Designing a nanobody against a HicA family toxin

A tyrosine on a target helix lay at the heart of this binding site, offering its ring to all three nanobody loops. The target was a HicA family addiction module toxin from Cyanophyceae. All structures and binding effects here were computed, not measured.

Target sequence: MSERIRRMTAREVESILRQYGFQLISQKGSHRKWRNEDIGLQVIVPEHRGRTLPIGTLRSIFQGAQIPESEWRG

Starting nanobody: EVQLVESGGGVVQPGRSLRLSCAASGFTLSDYLMHWVRQAPGKGLEWIGNITPQGITQYNPSLKSLVTISRDDSTNTLYLQMNSLRAEDTAIYYCARFSILYLGLAYWGKGTLVTVSS

Modelled complex:
């Protein structure tokens, strides 16, 4: 099957997480922790100075946030 | 084909309640982040709130006490409950689907008009 994941910067990913009910709760260096208190989930978003994140990192974040695959795969 | 059809609008008296519906077809509603947005005559778009796939709702703080978003997965329908309606709530109400691929509200219904008038 064809797999398509939009390449995104950390800022774009964090904008999506906020819309899904996650809030930034801490930062350690270039790593920011986002938590959704209503479902008890946390994900870590690494900052890469405005560069897009590796596809594997994007998949891990969206899977950890329990965003359905149909939303982020084309 | 993705389609969203809002209904339930009409003329209502101030102080009354109204429930709007958004029938979705071409996709499973509960897989997506869904929004309600309104546009009053001569004004810009105003965000009302959203509901996540997990059923978590978030609201515009100025409207939070007056609105409730819910969804019925068995009928693939999104709802907006509005209470204590005021003249300033007169608007076209839209449901819209967020798209991660487009980073925005990519699919919109035609809207349903709510007029609050004595």

Numbering runs sequentially along each chain, not by an antibody scheme. At the start, binder Leu33 in CDR1, Thr52 and Pro53 in CDR2, and Ile100 in CDR3 gathered around that tyrosine, target Tyr20.

The first step combined Q58Y and I100W, and predicted binding fell far below that of the starting design. Binder Gln58 had hydrogen-bonded to the backbone of target Gln19, while Ile100 had nestled among target Met8, Ile16, Tyr20, Glu71 and Trp72. The variant could not be placed reliably. Tryptophan may have overfilled that largely hydrophobic patch, but either replacement could have been responsible.

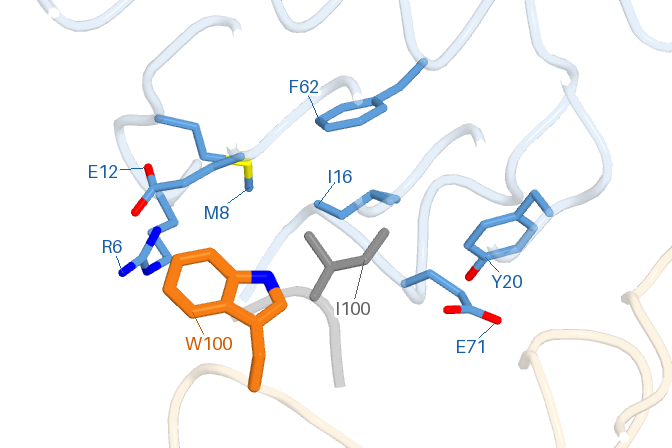
I100W overlaid on the earlier pose near target Ile16 and Tyr20, with the old side chain gray, the new one orange and target residues blue. Here and below, any dashes link polar atoms that lie close in one sampled model; the text counts only contacts that most of the models share.

Checked in silico, Q54R with Q58N looked like a downgrade. In CDR2, Gln54 had rested against target Ile39 and hydrogen-bonded to the backbone of Gln66. Arginine still bonded to Gln66 but left Ile39, whereas binder Asn58 kept the bond to the target Gln19 backbone. That cast suspicion on position 54 without isolating it.

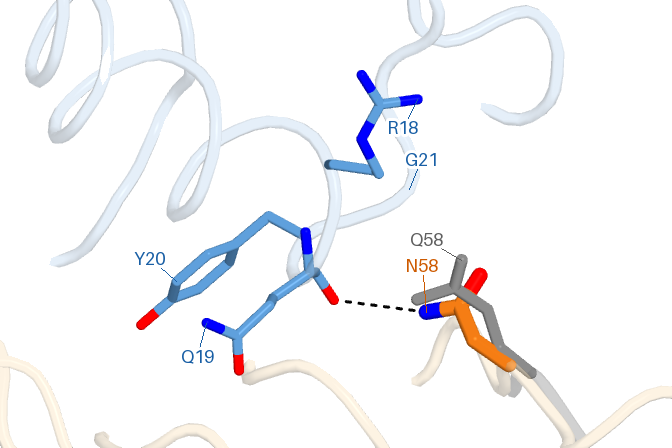
Q58N near target Gln19 and Gly21.

The binder carrying F98D was predicted to bind far more weakly than the working design. Phe98 in CDR3 had lain against target Ile16 and Gln19, and no dependable pose emerged with aspartate. Trading a broad nonpolar ring for a small charged group probably sacrificed packing and made burial costly.

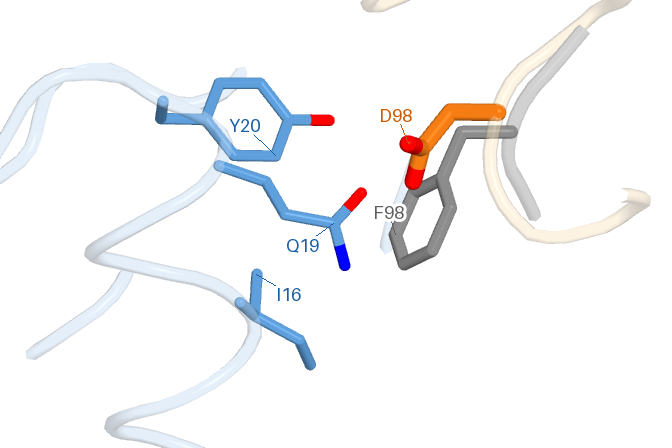
F98D overlaid on the earlier pose beside target Ile16, Gln19 and Tyr20.

Swapping in Y32Q and T52L left an about equally good binder in the model, and neither was kept. Gln32 in CDR1 still touched target Glu71 but lacked the backbone hydrogen bond that Tyr32 had made to it. Binder Leu52 met target Tyr20, as threonine had. The replacements could have been individually neutral or could have offset each other.

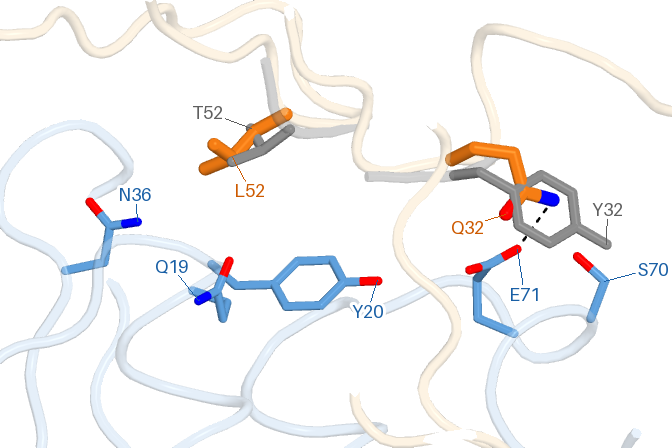
Y32Q and T52L with target Tyr20 and Glu71.

Variant D31N showed essentially no change in computed affinity and was set aside. Aspartate and asparagine at this CDR1 position both only grazed target Pro68, Ser70 and Glu71, so the charge apparently mattered little. Binder Ile56 also lost contact with target Ile39, at no evident cost.

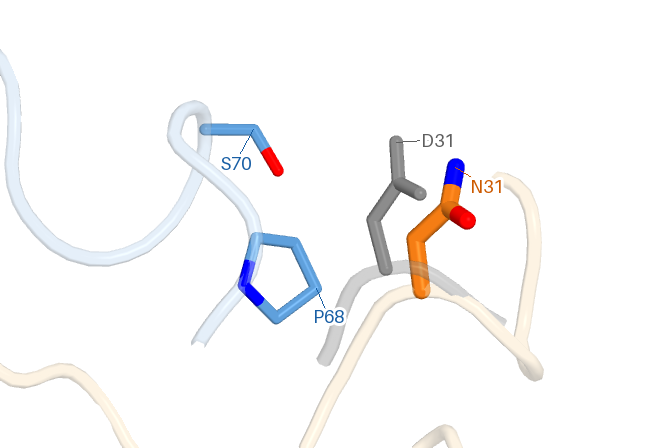
D31N near target Pro68 and Ser70.

The T52I variant's predicted binding surpassed that of the working design, and the replacement was carried forward. Both side chains touched target Tyr20, and binder Ile56 again parted from target Ile39. Isoleucine keeps threonine's branching near the backbone but is larger and nonpolar, which plausibly suited the ring. Leucine's earlier showing might have reflected its different shape or its partner replacement.

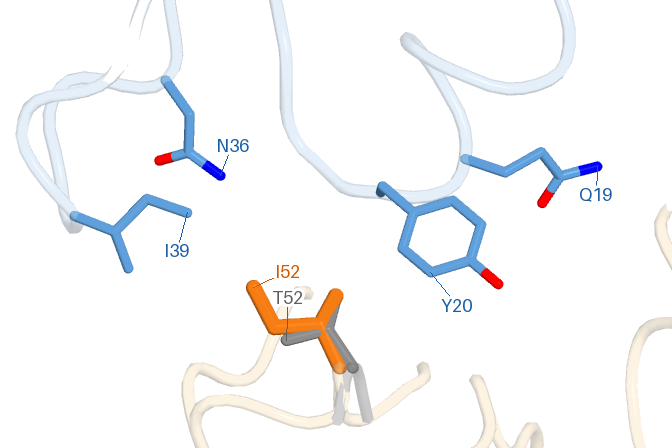
T52I beside target Tyr20, Asn36 and Ile39.

In silico, D31L looked like a wash, and the working design stayed unchanged. Leucine settled against target Pro68, which aspartate had only brushed, but binder Leu33 lost its backbone hydrogen bond to target Glu71. The gain and loss may have balanced.

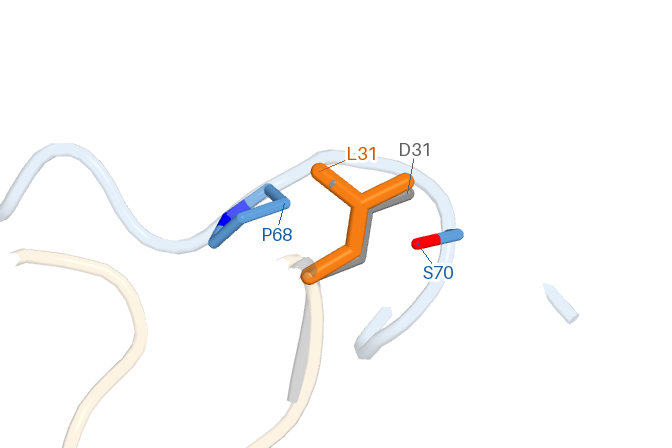
D31L near target Pro68 and Ser70.

With N50W and L103E, the binder was predicted to fall far short of the working design. Asn50 in CDR2 had hydrogen-bonded to the target Gln19 backbone, and Leu103 in CDR3 had leaned on target Arg6, Glu12 and Ile16. The variant's placement was uncertain. Crowding by tryptophan and repulsion between the new glutamate and target Glu12 were both plausible, and this step could not separate them.

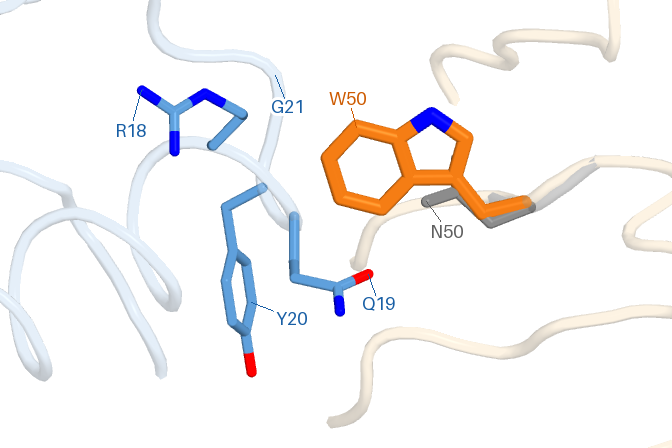
N50W overlaid on the earlier pose near target Gln19 and Tyr20.

Introducing Q54L made a weaker binder in the model. Leucine preserved the contact with target Ile39, and binder Ile56 regained its own, but the hydrogen bond to the target Gln66 backbone disappeared. Nonpolar contact apparently could not make up for glutamine's amide.

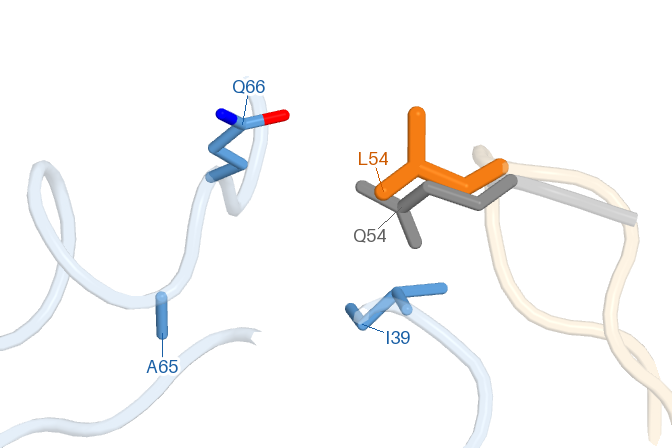
Q54L beside target Ile39 and Gln66.

The variant pairing I52T with L103G showed a loss in computed affinity. Threonine still touched target Tyr20, but restoring it undid an earlier gain. Glycine gave up leucine's contacts with target Glu12 and Ile16 and scarcely reached Arg6, although its share of the loss was unclear. New contacts from binder Asp31, against target Pro68 and through a hydrogen bond to Ser70, did not compensate.

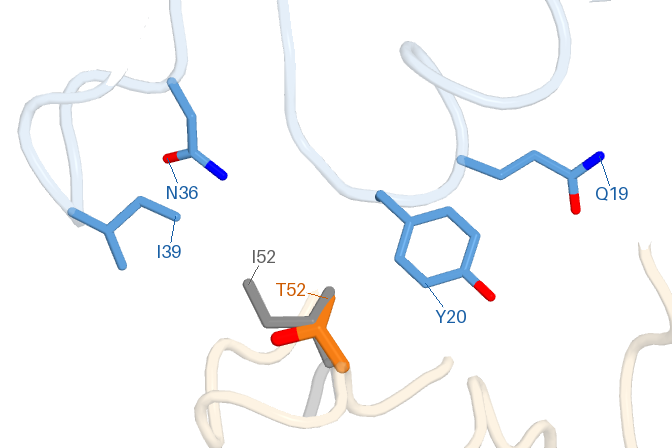
I52T beside target Tyr20 and Asn36.

The I52Y variant's predicted binding lagged far behind the working design. Isoleucine had fitted against target Tyr20, whereas tyrosine yielded no trustworthy pose. Since threonine, leucine and isoleucine had all been accommodated, the aromatic ring was probably too large for the space.

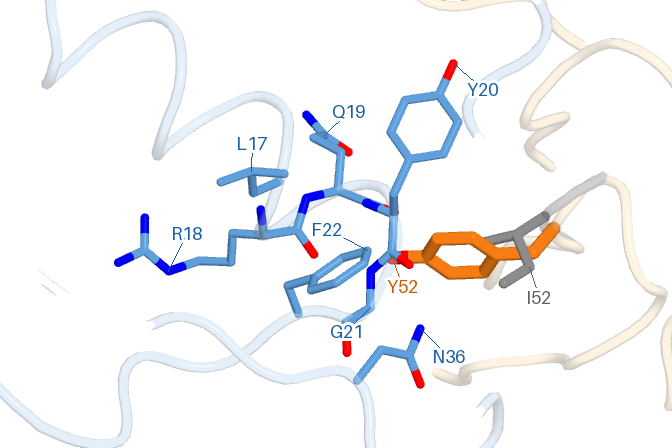
I52Y overlaid on the earlier pose among target Tyr20, Phe22 and Asn36.

Checked computationally, D31L with I56V looked like an upgrade, and both entered the working design. Binder Leu31 again gained contact with target Pro68 as binder Leu33 lost its bond to target Glu71. In CDR2, Val56 touched target Asp38 just as isoleucine had. Because D31L alone had been neutral, the gain seemed to require valine, by itself or together with Leu31. The contacts did not reveal why.

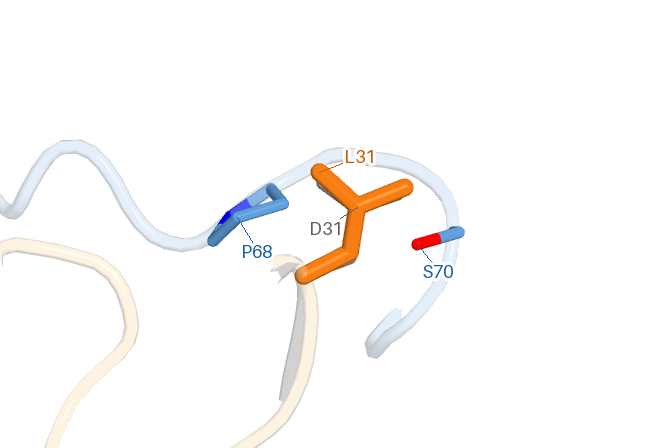
D31L with target Pro68 and Ser70.

The binder bearing H35Q underperformed the working design in predicted binding. Both histidine and glutamine at this CDR1 position hydrogen-bonded to target Gln19, but binder Gln58 switched its bond from the backbone of target Gln19 to that of Gly21. The rigid histidine ring may have supported a better arrangement of this polar network.

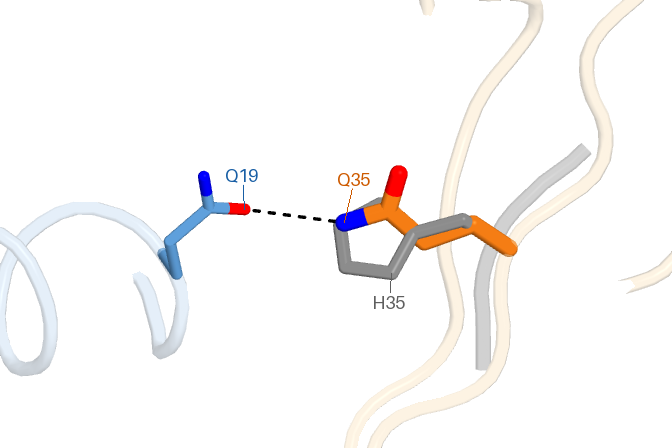
H35Q beside target Gln19.

Swapping in Q54V was predicted to leave a much weaker binder. Valine retained contact with target Ile39 but could not form glutamine's hydrogen bond to the Gln66 backbone. Together with the leucine variant, this suggested that the bond mattered, although the contacts did not explain why valine cost more.

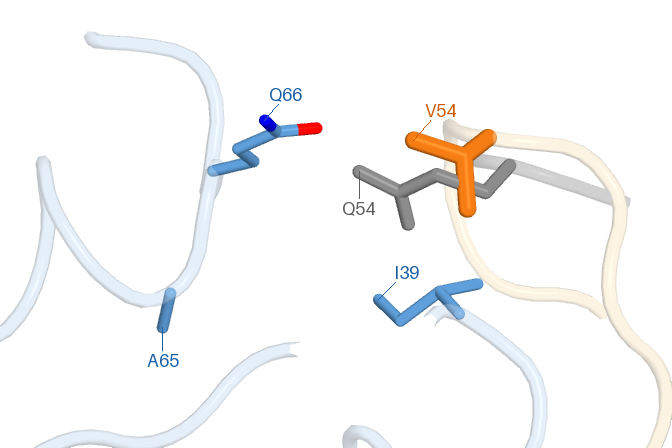
Q54V beside target Ile39 and Gln66.

Variant L33F showed a large loss in computed affinity. Leu33 in CDR1 had sat against target Gln19 and Tyr20, and with phenylalanine the binder's position on the target became uncertain. Both side chains are hydrophobic, so size and shape were the likelier problem: a wide, rigid ring probably could not fit where leucine had.

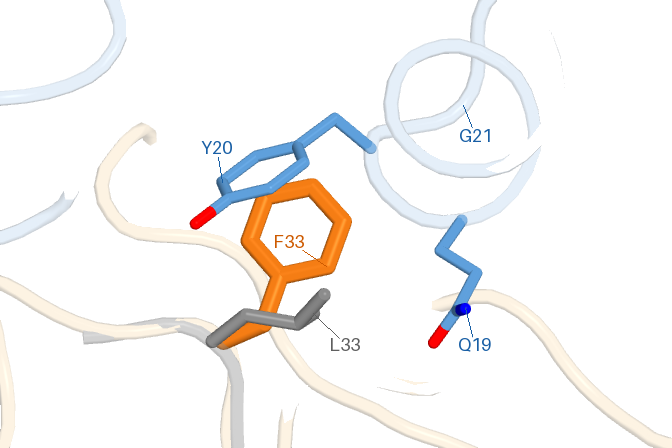
L33F overlaid on the earlier pose beside target Gln19, Tyr20 and Gly21.

The Y32T variant's predicted binding far exceeded that of the working design, and the replacement was adopted. Threonine touched target Glu71 as tyrosine had, and binder Arg97 in CDR3 now formed a salt bridge with that glutamate. Removing the ring may have let the charges meet. Glutamine, tried earlier in another background, had produced no such bridge, so threonine's short, branched shape may also have mattered.

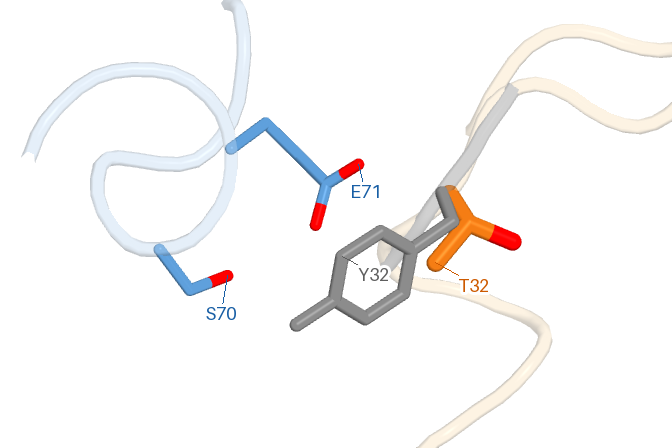
Y32T beside target Ser70 and Glu71.

The best design overall carried D31L, Y32T, T52I and I56V. It was predicted to bind far better than the starting nanobody, and its interface was modelled with confidence.

Final nanobody: EVQLVESGGGVVQPGRSLRLSCAASGFTLSLTLMHWVRQAPGKGLEWIGNIIPQGVTQYNPSLKSLVTISRDDSTNTLYLQMNSLRAEDTAIYYCARFSILYLGLAYWGKGTLVTVSS

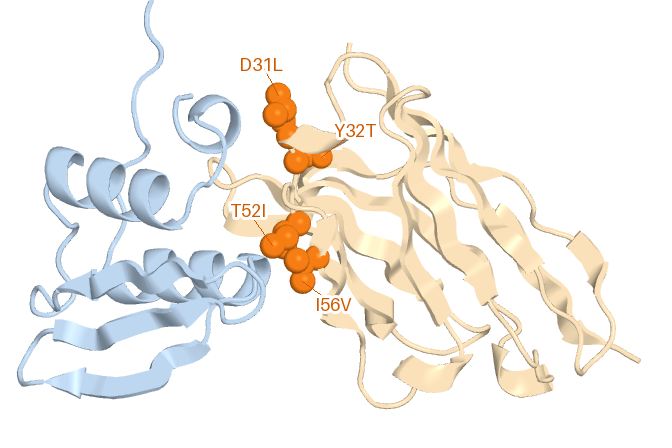
The whole final complex, with the target pale blue, the binder pale orange and the side chains changed by D31L, Y32T, T52I and I56V as orange spheres.

Taken together, the predictions favored a closely fitted nonpolar core around target Ile16 and Tyr20, built from binder Leu33, Ile52, Pro53, Phe98 and Ile100, with Leu103 alongside. Medium-sized aliphatic side chains suited positions 33 and 52, and position 98 did far better with its aromatic ring than with a charge. Around that core they favored hydrogen bonding, from binder His35 to target Gln19 and from binder Gln54 to the target Gln66 backbone, while the amides of binder Asn50 and Gln58 held the target Gln19 backbone. They also favored a small threonine at binder position 32, with Arg97 reaching target Glu71, and the pairing of binder Leu31 with Val56.

The predictions argued against aromatic rings at binder positions 33 and 52, aspartate at 98, glutamine at 35, and nonpolar side chains at 54. Large aromatics at 50, 58 and 100, arginine at 54, and glutamate or glycine at 103 also called for caution, although each was tried only alongside another replacement.